The target is a hemerythrin-like domain-containing protein from Archaea.

Target sequence: MVTINELMIQEHIKLLRLLSEIGEKQQTDFFITKTLLNKFREAVQRHFFQEETIIFERVIKVRGKKDLIRLIKEHKEINELIDKIEKDIDFNLSPKIDNLKIVFINHSRFETETFYPRLDKELNNKIKIRLS

Starting minibinder sequence: MTDIEILKILEEIFKEKLGDAPYSVLYKISKLWKEKDFLKLSSEERKKYYLEILSNYDVEDKDYVADSAEIYFKILFKMIN

Co-folded model of the target and the binder:
């Protein structure tokens, strides 16, 4: 049985690989950097869509609102950083990829080390039965 | 056909019609569905918002995608609530 935390870890690994690619290419070519940024935006917004629309709505009754408010604020911050990086690229300014990486890494660690392990424990039997 | 099967079909339509940005569009629309004033609108009124979002993307069949989005989110939010 795969837990929600294990699924989210796999999603975060993929997202971190995209961020690493962006970091490697950011000084080489604005077209390549913007292309990779758009791939990251799509992948991370798929991840946020699944969380905010499917997972968070189902777990708000079991978890308090505090962790969900924090996670949604962090999603907003990440989206704002992506938008700023794209704007900087469009204006031929050096993008600030390191800030996005730091914010995403901290967000990812809270989800996989705190939020989802607690959720898996609280919903263990109900979720595992329905997912299998 | 079950609601889940309908949602899966509609997701394939979004992947086909929205090119590289299906989830960026779906995510933007999902934020509208969380607002009280949006939920009170008719399907025709909501469609205007979908078309506005889609106007920022190179989509050939905007009316078809907008109609698909209304069905998708009606089913999705019924299942959640």
């Amino acid at each position: 049985m795969v837990t929600i935390n294990e699924l989210m870890i796999q999603e975060h690994i993929k997202l971190l690989r995209l961020l690493s690619e962006i970091g490697e290419k950011q000084q080489t070519d604005f077209f390549i950097t913007k292309t990779l940024l758009n791939k990251f935006r799509e992948a991370v917004q798929r991840h946020f869509f699944q969380e905010e629309t499917i997972i968070f709505e189902r777990v708000i009754k079991v978890r308090g609102k505090k962790d969900l408010i924090r996670l949604i604020k962090e999603h907003k911050e990440i989206n704002e950083l992506i938008d700023k990086i794209e704007k900087d690229i469009d204006f031929n300014l050096s993008p600030k990829i390191d800030n996005l990486k730091i914010v995403f890494i901290n967000h990812s660690r809270f989800e996989t080390e705190t939020f989802y392990p607690r959720l898996d424990k609280e919903l263990n039997n109900k979720i595992k039965i329905r997912l299998s | 056909m079950t609601d889940i099967e309908i949602l899966k079909i509609l997701e394939e339509i979004f992947k086909e019609k929205l090119g590289d940005a299906p989830y960026s569009v779906l995510y933007k629309i999902s934020k509208l569905w969380k607002e009280k004033d949006f939920l009170k609108l008719s399907s025709e009124e909501r469609k205007k918002y979908y078309l506005e979002i889609l106007s920022n993307y190179d989509v050939e069949d905007k009316d078809y995608v907008a109609d698909s989005a209304e069905i998708y989110f009606k089913i999705l939010f019924k299942m959640i609530n």

All structures and binding outcomes described here are computational predictions, and none has been measured.

The first mutant carries Leu26→His in binder helix 2, where the leucine packs against target Phe49. Predicted binding is greatly reduced, and no reliable bound structure emerges. A polar imidazole is probably a poor substitute for leucine beside a phenyl ring. The starting sequence remains the working design, the best so far, from which each mutant is made and against which it is judged.

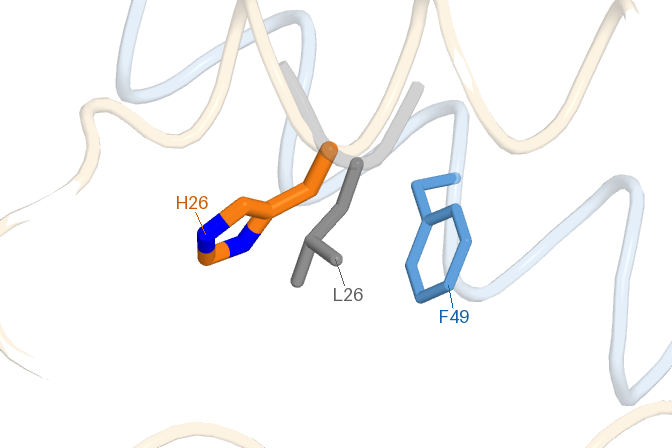
Leu26→His is shown near target Phe49, with the old side chain in gray, the new one in orange and target residues in blue. Only one of the repeated predictions is pictured each time, with dashes for its possible hydrogen bonds; the text follows the consensus of the predictions, so the two can differ.

Ala21→Arg alters a binder loop residue that only grazes target Glu42. Predicted binding is essentially unchanged, and the mutation is not kept. The arginine lies near the like charge of target Arg41. Elsewhere, binder Lys34 gains packing on target Glu52, and binder Met79 packs on target Arg130 and forms a backbone hydrogen bond with it, while binder Tyr27 loses its hydrogen bond to target Asn79. These gains and penalties may cancel.

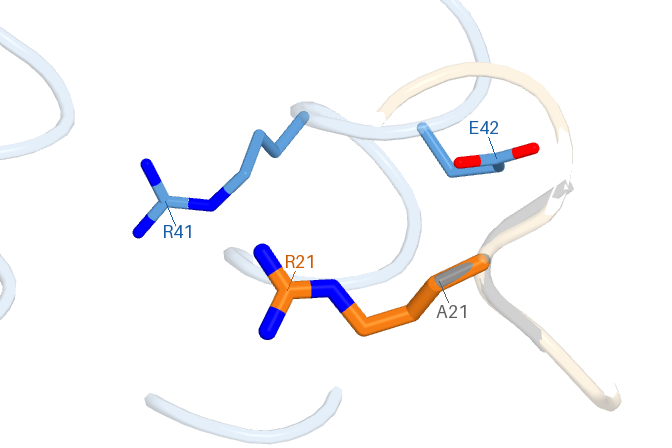
Ala21→Arg is shown with target Arg41 and Glu42.

In helix 2, Ser24→His replaces a serine that hydrogen bonds to target Glu42 and Gln45 and also makes a backbone hydrogen bond with Glu42. The mutation is predicted to diminish binding sharply, and the complex cannot be modelled with confidence. A small hydroxyl can form such bonds at close range, where a ring likely has too little room.

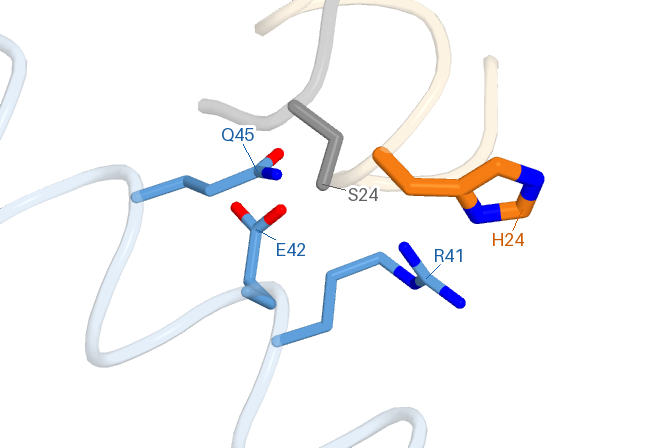
Ser24→His, overlaid on the working design's pose, is shown with target Arg41, Glu42 and Gln45.

The neighbouring mutation Tyr23→Arg removes a ring that packs on target Glu42, Arg46 and Phe49, at a position that also forms a backbone hydrogen bond with Glu42. This mutant is far inferior by the score and has no dependable binding mode. Arginine lacks the broad aromatic face of tyrosine and may also be repelled by target Arg46.

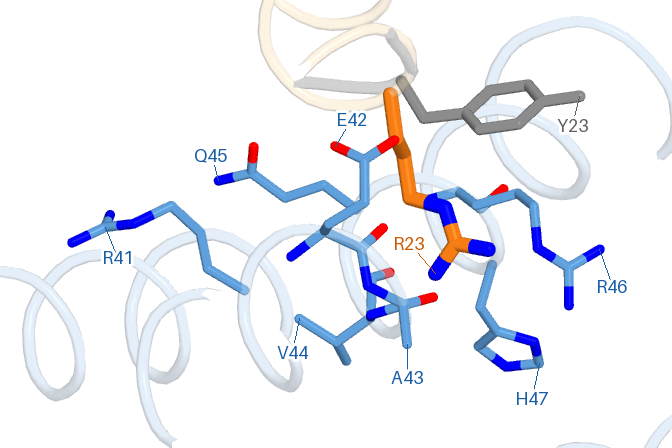
Tyr23→Arg, overlaid on the working design's pose, is shown with target residues including Glu42, Gln45 and Arg46.

Tyr27→Ala truncates a helix 2 side chain that packs on target Gln45, Phe48, Phe49 and Glu52 and hydrogen bonds to target Glu52 and Asn79. Predicted binding falls steeply, leaving the binder's placement uncertain. A methyl group can neither cover this surface nor supply the hydrogen bonds, which suggests that the tyrosine is an anchor.

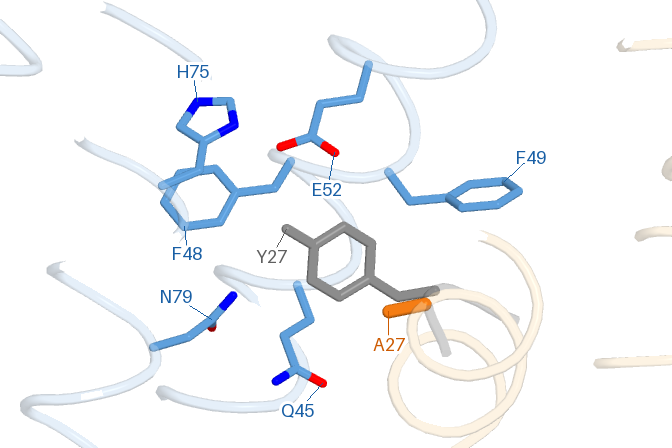
Ala replaces Tyr27 opposite target Gln45, Phe48, Phe49, Glu52 and Asn79.

In binder helix 5, Phe73→Leu changes another residue that rests on target Phe49. It is predicted to impair binding. The leucine makes only marginal contact with Phe49, and binder Leu76 and Ile80 no longer pack on target Thr53. Hydrophobicity alone appears insufficient here, since the longer, flat ring may be needed to reach Phe49 and seat the helix.

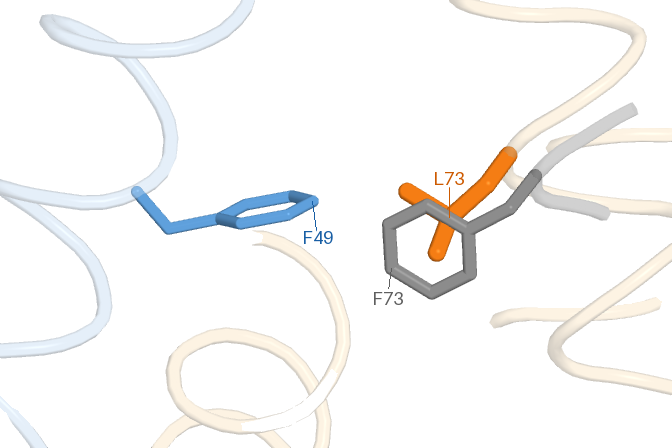
Phe73→Leu is shown beside target Phe49.

Asp20→Leu removes a negative charge from a binder loop position that scarcely contacts target Glu42. The mutant is about equal to the working design by the score and is not adopted. Leucine is just as loosely associated with Glu42, so this position probably lies too far out for the change to matter.

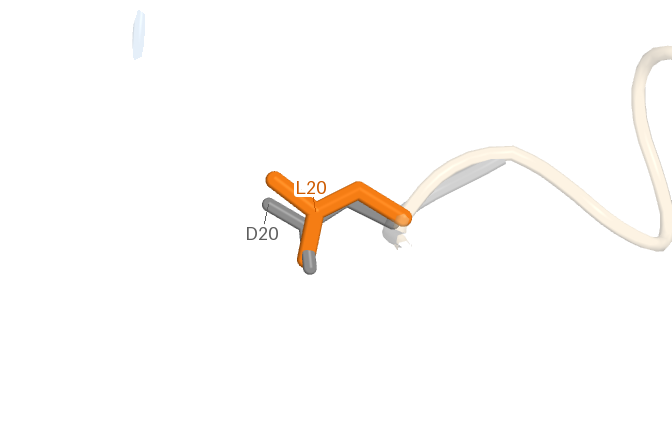
Asp20→Leu is shown with no target residue near enough to be drawn.

Ala21→Glu puts an acid at the next loop position, where alanine brushes target Glu42. Predicted binding is severely reduced, and no trustworthy complex is obtained. Because the longer arginine is tolerated here, size is an unlikely cause. Repulsion between the new carboxylate and Glu42 is more plausible.

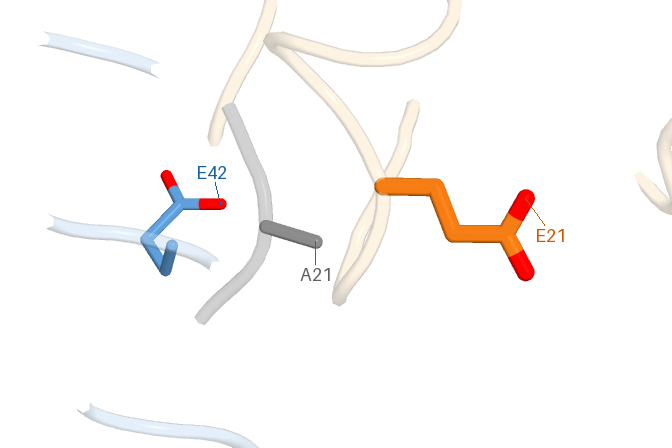
Ala21→Glu is shown near target Glu42.

Tyr27→Lys exchanges the ring lying across target Gln45, Phe48, Phe49 and Glu52, and its hydrogen-bonding hydroxyl, for a flexible cationic chain. The exchange is predicted to diminish binding greatly, and the model settles on no clear arrangement. Lysine could in principle pair with Glu52, but like alanine it presumably cannot replace the aromatic packing.

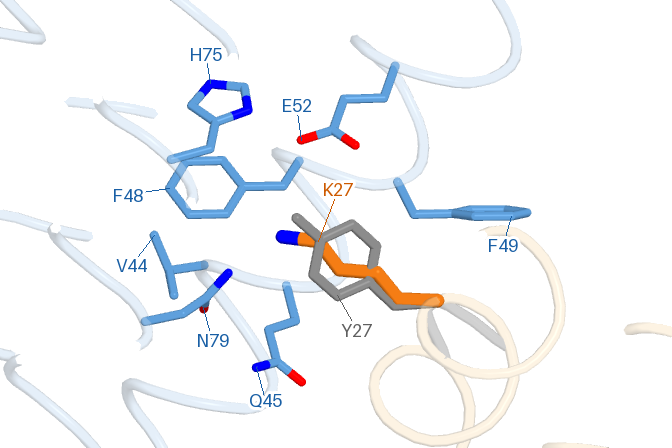
Tyr27→Lys, overlaid on the working design's pose, is shown with target residues including Gln45, Phe48, Phe49 and Glu52.

Tyr23→His places a smaller, more polar ring where tyrosine contacts target Glu42, Arg46 and Phe49. Predicted binding is reduced, though less severely than with arginine. Histidine keeps the backbone hydrogen bond and the packing on Glu42 and Arg46, and adds a hydrogen bond to Glu42, but it does not pack on Phe49. Binder Tyr72 also loses its packing on Phe49, while binder Lys34 gains packing on target Glu52. The new contacts apparently do not make up for poorer coverage of Phe49.

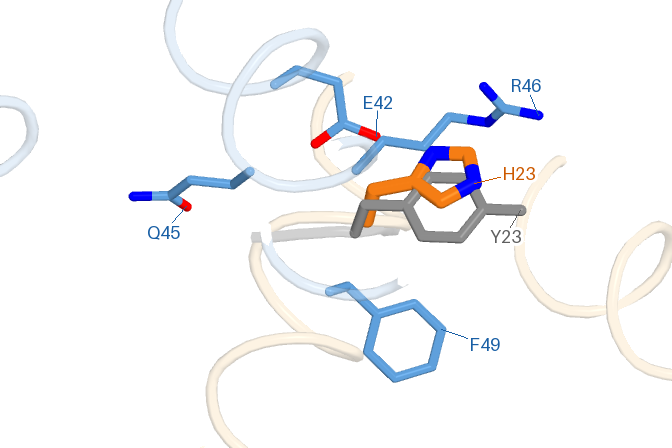
Tyr23→His is shown with target Glu42, Gln45, Arg46 and Phe49.

With Tyr23→Asn, the same ring over target Glu42, Arg46 and Phe49 gives way to a short amide. The mutant is much inferior by the score, and its docking is unresolved. Together with the arginine and histidine results, this suggests that position 23 depends on ring surface more than on side-chain hydrogen bonding.

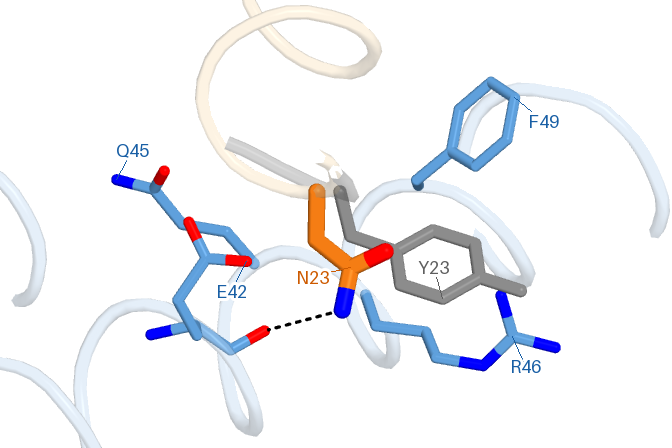
Tyr23→Asn is shown with target Glu42, Gln45, Arg46 and Phe49.

Ser30→Glu lengthens and charges a small helix 2 residue that sits against target Phe49. A large loss of binding is predicted, with no credible bound structure. The carboxylate would probably be crowded against the phenyl ring and lie unfavorably near target Glu52.

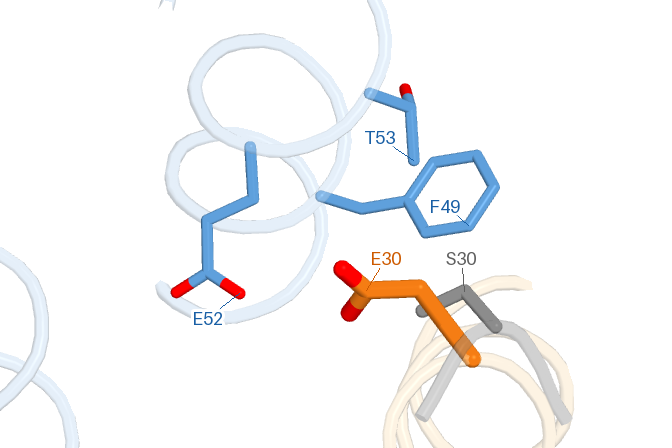
Ser30→Glu is shown with target Phe49, Glu52 and Thr53.

Ile4→Glu lies in binder helix 1, where the isoleucine has no consistent contact with the target. Predicted binding is improved, and this mutant becomes the working design. Glu4 packs on target Ile129 and Arg130 and forms a salt bridge with Arg130. Binder Glu11 also pairs with that arginine, and binder Leu76 gains packing on target Phe49. The Tyr27 hydrogen bond to target Asn79 is lost, as are the salt bridge from binder Lys31 to target Glu52 and the packing of binder Ile80 on target Glu57. Extending the interface to Arg130 through complementary charge likely outweighs these losses.

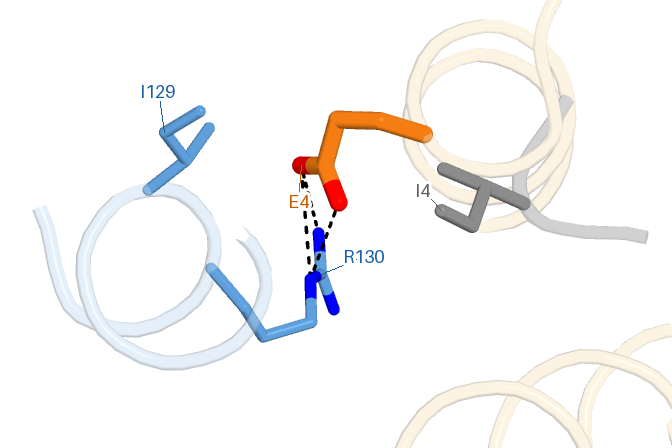
Ile4→Glu is shown with target Ile129 and Arg130.

On the Glu4 background, Tyr23→Trp enlarges the ring that packs on target Glu42, Arg46 and Phe49. The mutation is predicted to boost binding strongly and joins Glu4 in the working design. Tryptophan retains the backbone hydrogen bond to Glu42 and packs on Arg46 and Phe49, though no longer on Glu42, while binder Ile80 gains contact with target Ile127. These changes alone do not explain so large a gain. The broader indole may cover the arginine and phenyl ring more fully, consistent with the order of tryptophan above tyrosine above histidine.

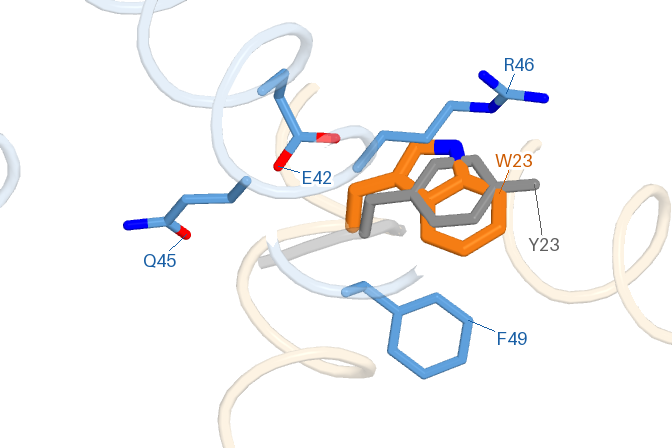
Tyr23→Trp is shown with target Glu42, Gln45, Arg46 and Phe49.

Ser24→Trp introduces an indole at the adjacent position, in place of the serine that hydrogen bonds to target Glu42 and Gln45. Predicted binding is drastically reduced, and the partners no longer adopt a well-defined complex. As with histidine, the likely cause is excess bulk combined with loss of the hydroxyl.

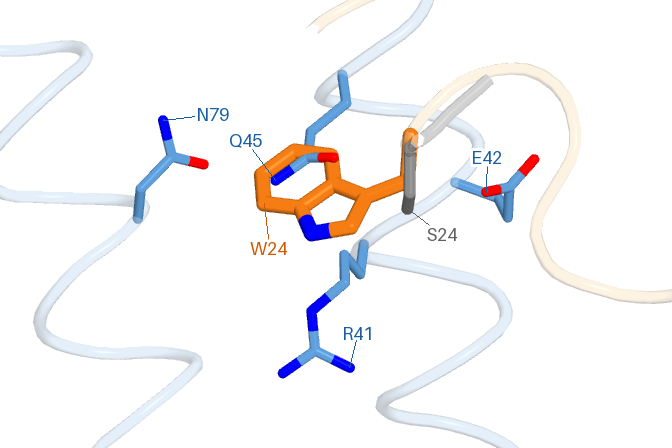
Ser24→Trp, overlaid on the working design's pose, is shown with target Arg41, Glu42, Gln45 and Asn79.

Tyr72→Phe deletes the hydroxyl of a helix 5 residue that, in the working design, packs on target Phe49 and hydrogen bonds to target Arg130. This is predicted to impair binding severely. The ring still packs on Phe49, and binder Lys34 gains contact with target Thr53, but the hydrogen bond is gone. Binder Glu4 loses its packing on target Ile129, and binder Leu7 and Lys8 move out of contact with Arg130. The hydroxyl may hold Arg130 where helix 1 can engage it.

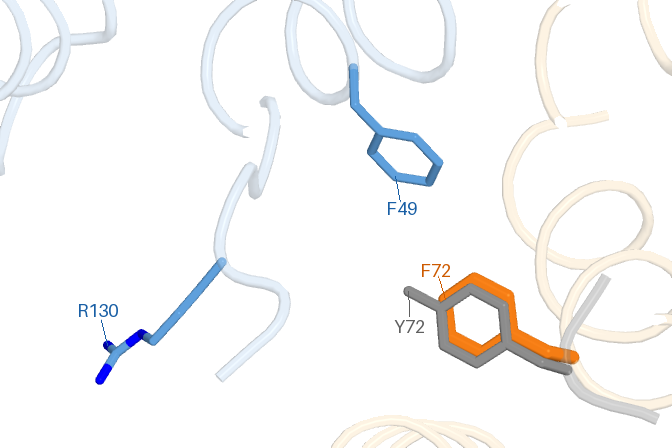
Tyr72→Phe is shown with target Phe49 and Arg130.

Leu26→Phe enlarges a helix 2 residue that now makes only slight contact with target Phe49. By the score, the mutant is far inferior. Phenylalanine does pack on Phe49, but binder Glu4 loses its packing on target Ile129 and Arg130, and binder Lys8 no longer sits near Arg130. Since histidine also fares badly here, a ring may fit this position poorly regardless of polarity, perhaps shifting the binder at the expense of helix 1.

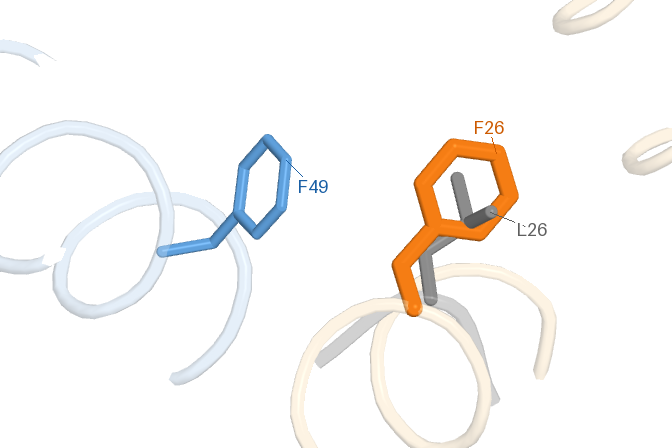
Leu26→Phe is shown beside target Phe49.

Lys34→Glu reverses the charge of a helix 2 residue that packs on target Glu52 and hydrogen bonds to its backbone. Predicted binding is greatly reduced. Glu34 loses both interactions and faces the like charge of Glu52. Binder Tyr27, Leu76 and Ile80 regain contacts with target Asn79, Thr53 and Glu57, respectively, but binder Glu4 loses its packing on target Ile129 and its salt bridge to Arg130, and binder Leu7 no longer packs on that arginine. Local repulsion probably displaces the binder enough to disturb these distant contacts.

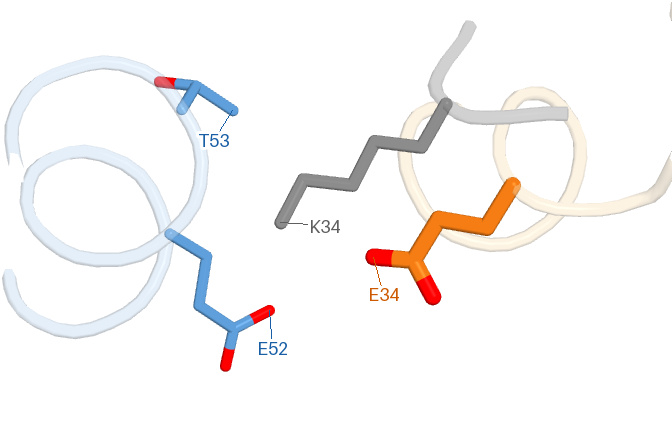
Lys34→Glu is shown with target Glu52 and Thr53.

The best design overall is Ile4→Glu/Tyr23→Trp, which is far superior to the starting design by the score and has a confidently predicted interface.

Final sequence: MTDEEILKILEEIFKEKLGDAPWSVLYKISKLWKEKDFLKLSSEERKKYYLEILSNYDVEDKDYVADSAEIYFKILFKMIN

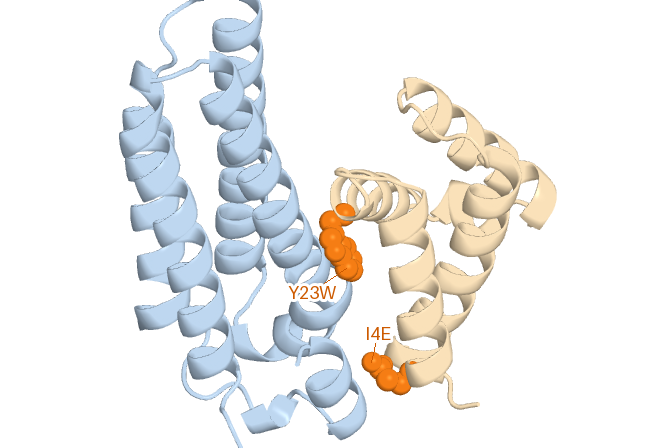
The final complex is shown with the target in pale blue, the binder in pale orange and the mutated side chains Glu4 and Trp23 as orange spheres.

The predictions favor a binder that surrounds target Phe49 with aromatic side chains. Binder position 23 prefers a large ring, with tryptophan the best of those tried, spanning target Arg46 and Phe49. Tyr27 covers target Gln45, Phe48, Phe49 and Glu52, and Phe73 serves better than leucine on Phe49. Binder Leu76 also packs on Phe49, while Phe77 and Ile80 add nonpolar contact at target Thr53, although these positions were not varied. Around this core, the models favor a small hydrogen-bonding residue at position 24 for target Glu42 and Gln45, serine at 30, leucine at 26 and lysine at 34 opposite target Glu52. Target Arg130 offers a further attachment, best served by an acid at binder position 4, alongside Glu11, and by the hydroxyl of Tyr72.

The predictions disfavor rings at binder positions 24 and 26, smaller or non-aromatic residues at 23, 27 and 73, and loss of the hydroxyl at 72. They also disfavor glutamate at 21, 30 and 34, near target Glu42 or Glu52. Leucine at 20 and arginine at 21 are tolerated but bring no predicted gain in binding.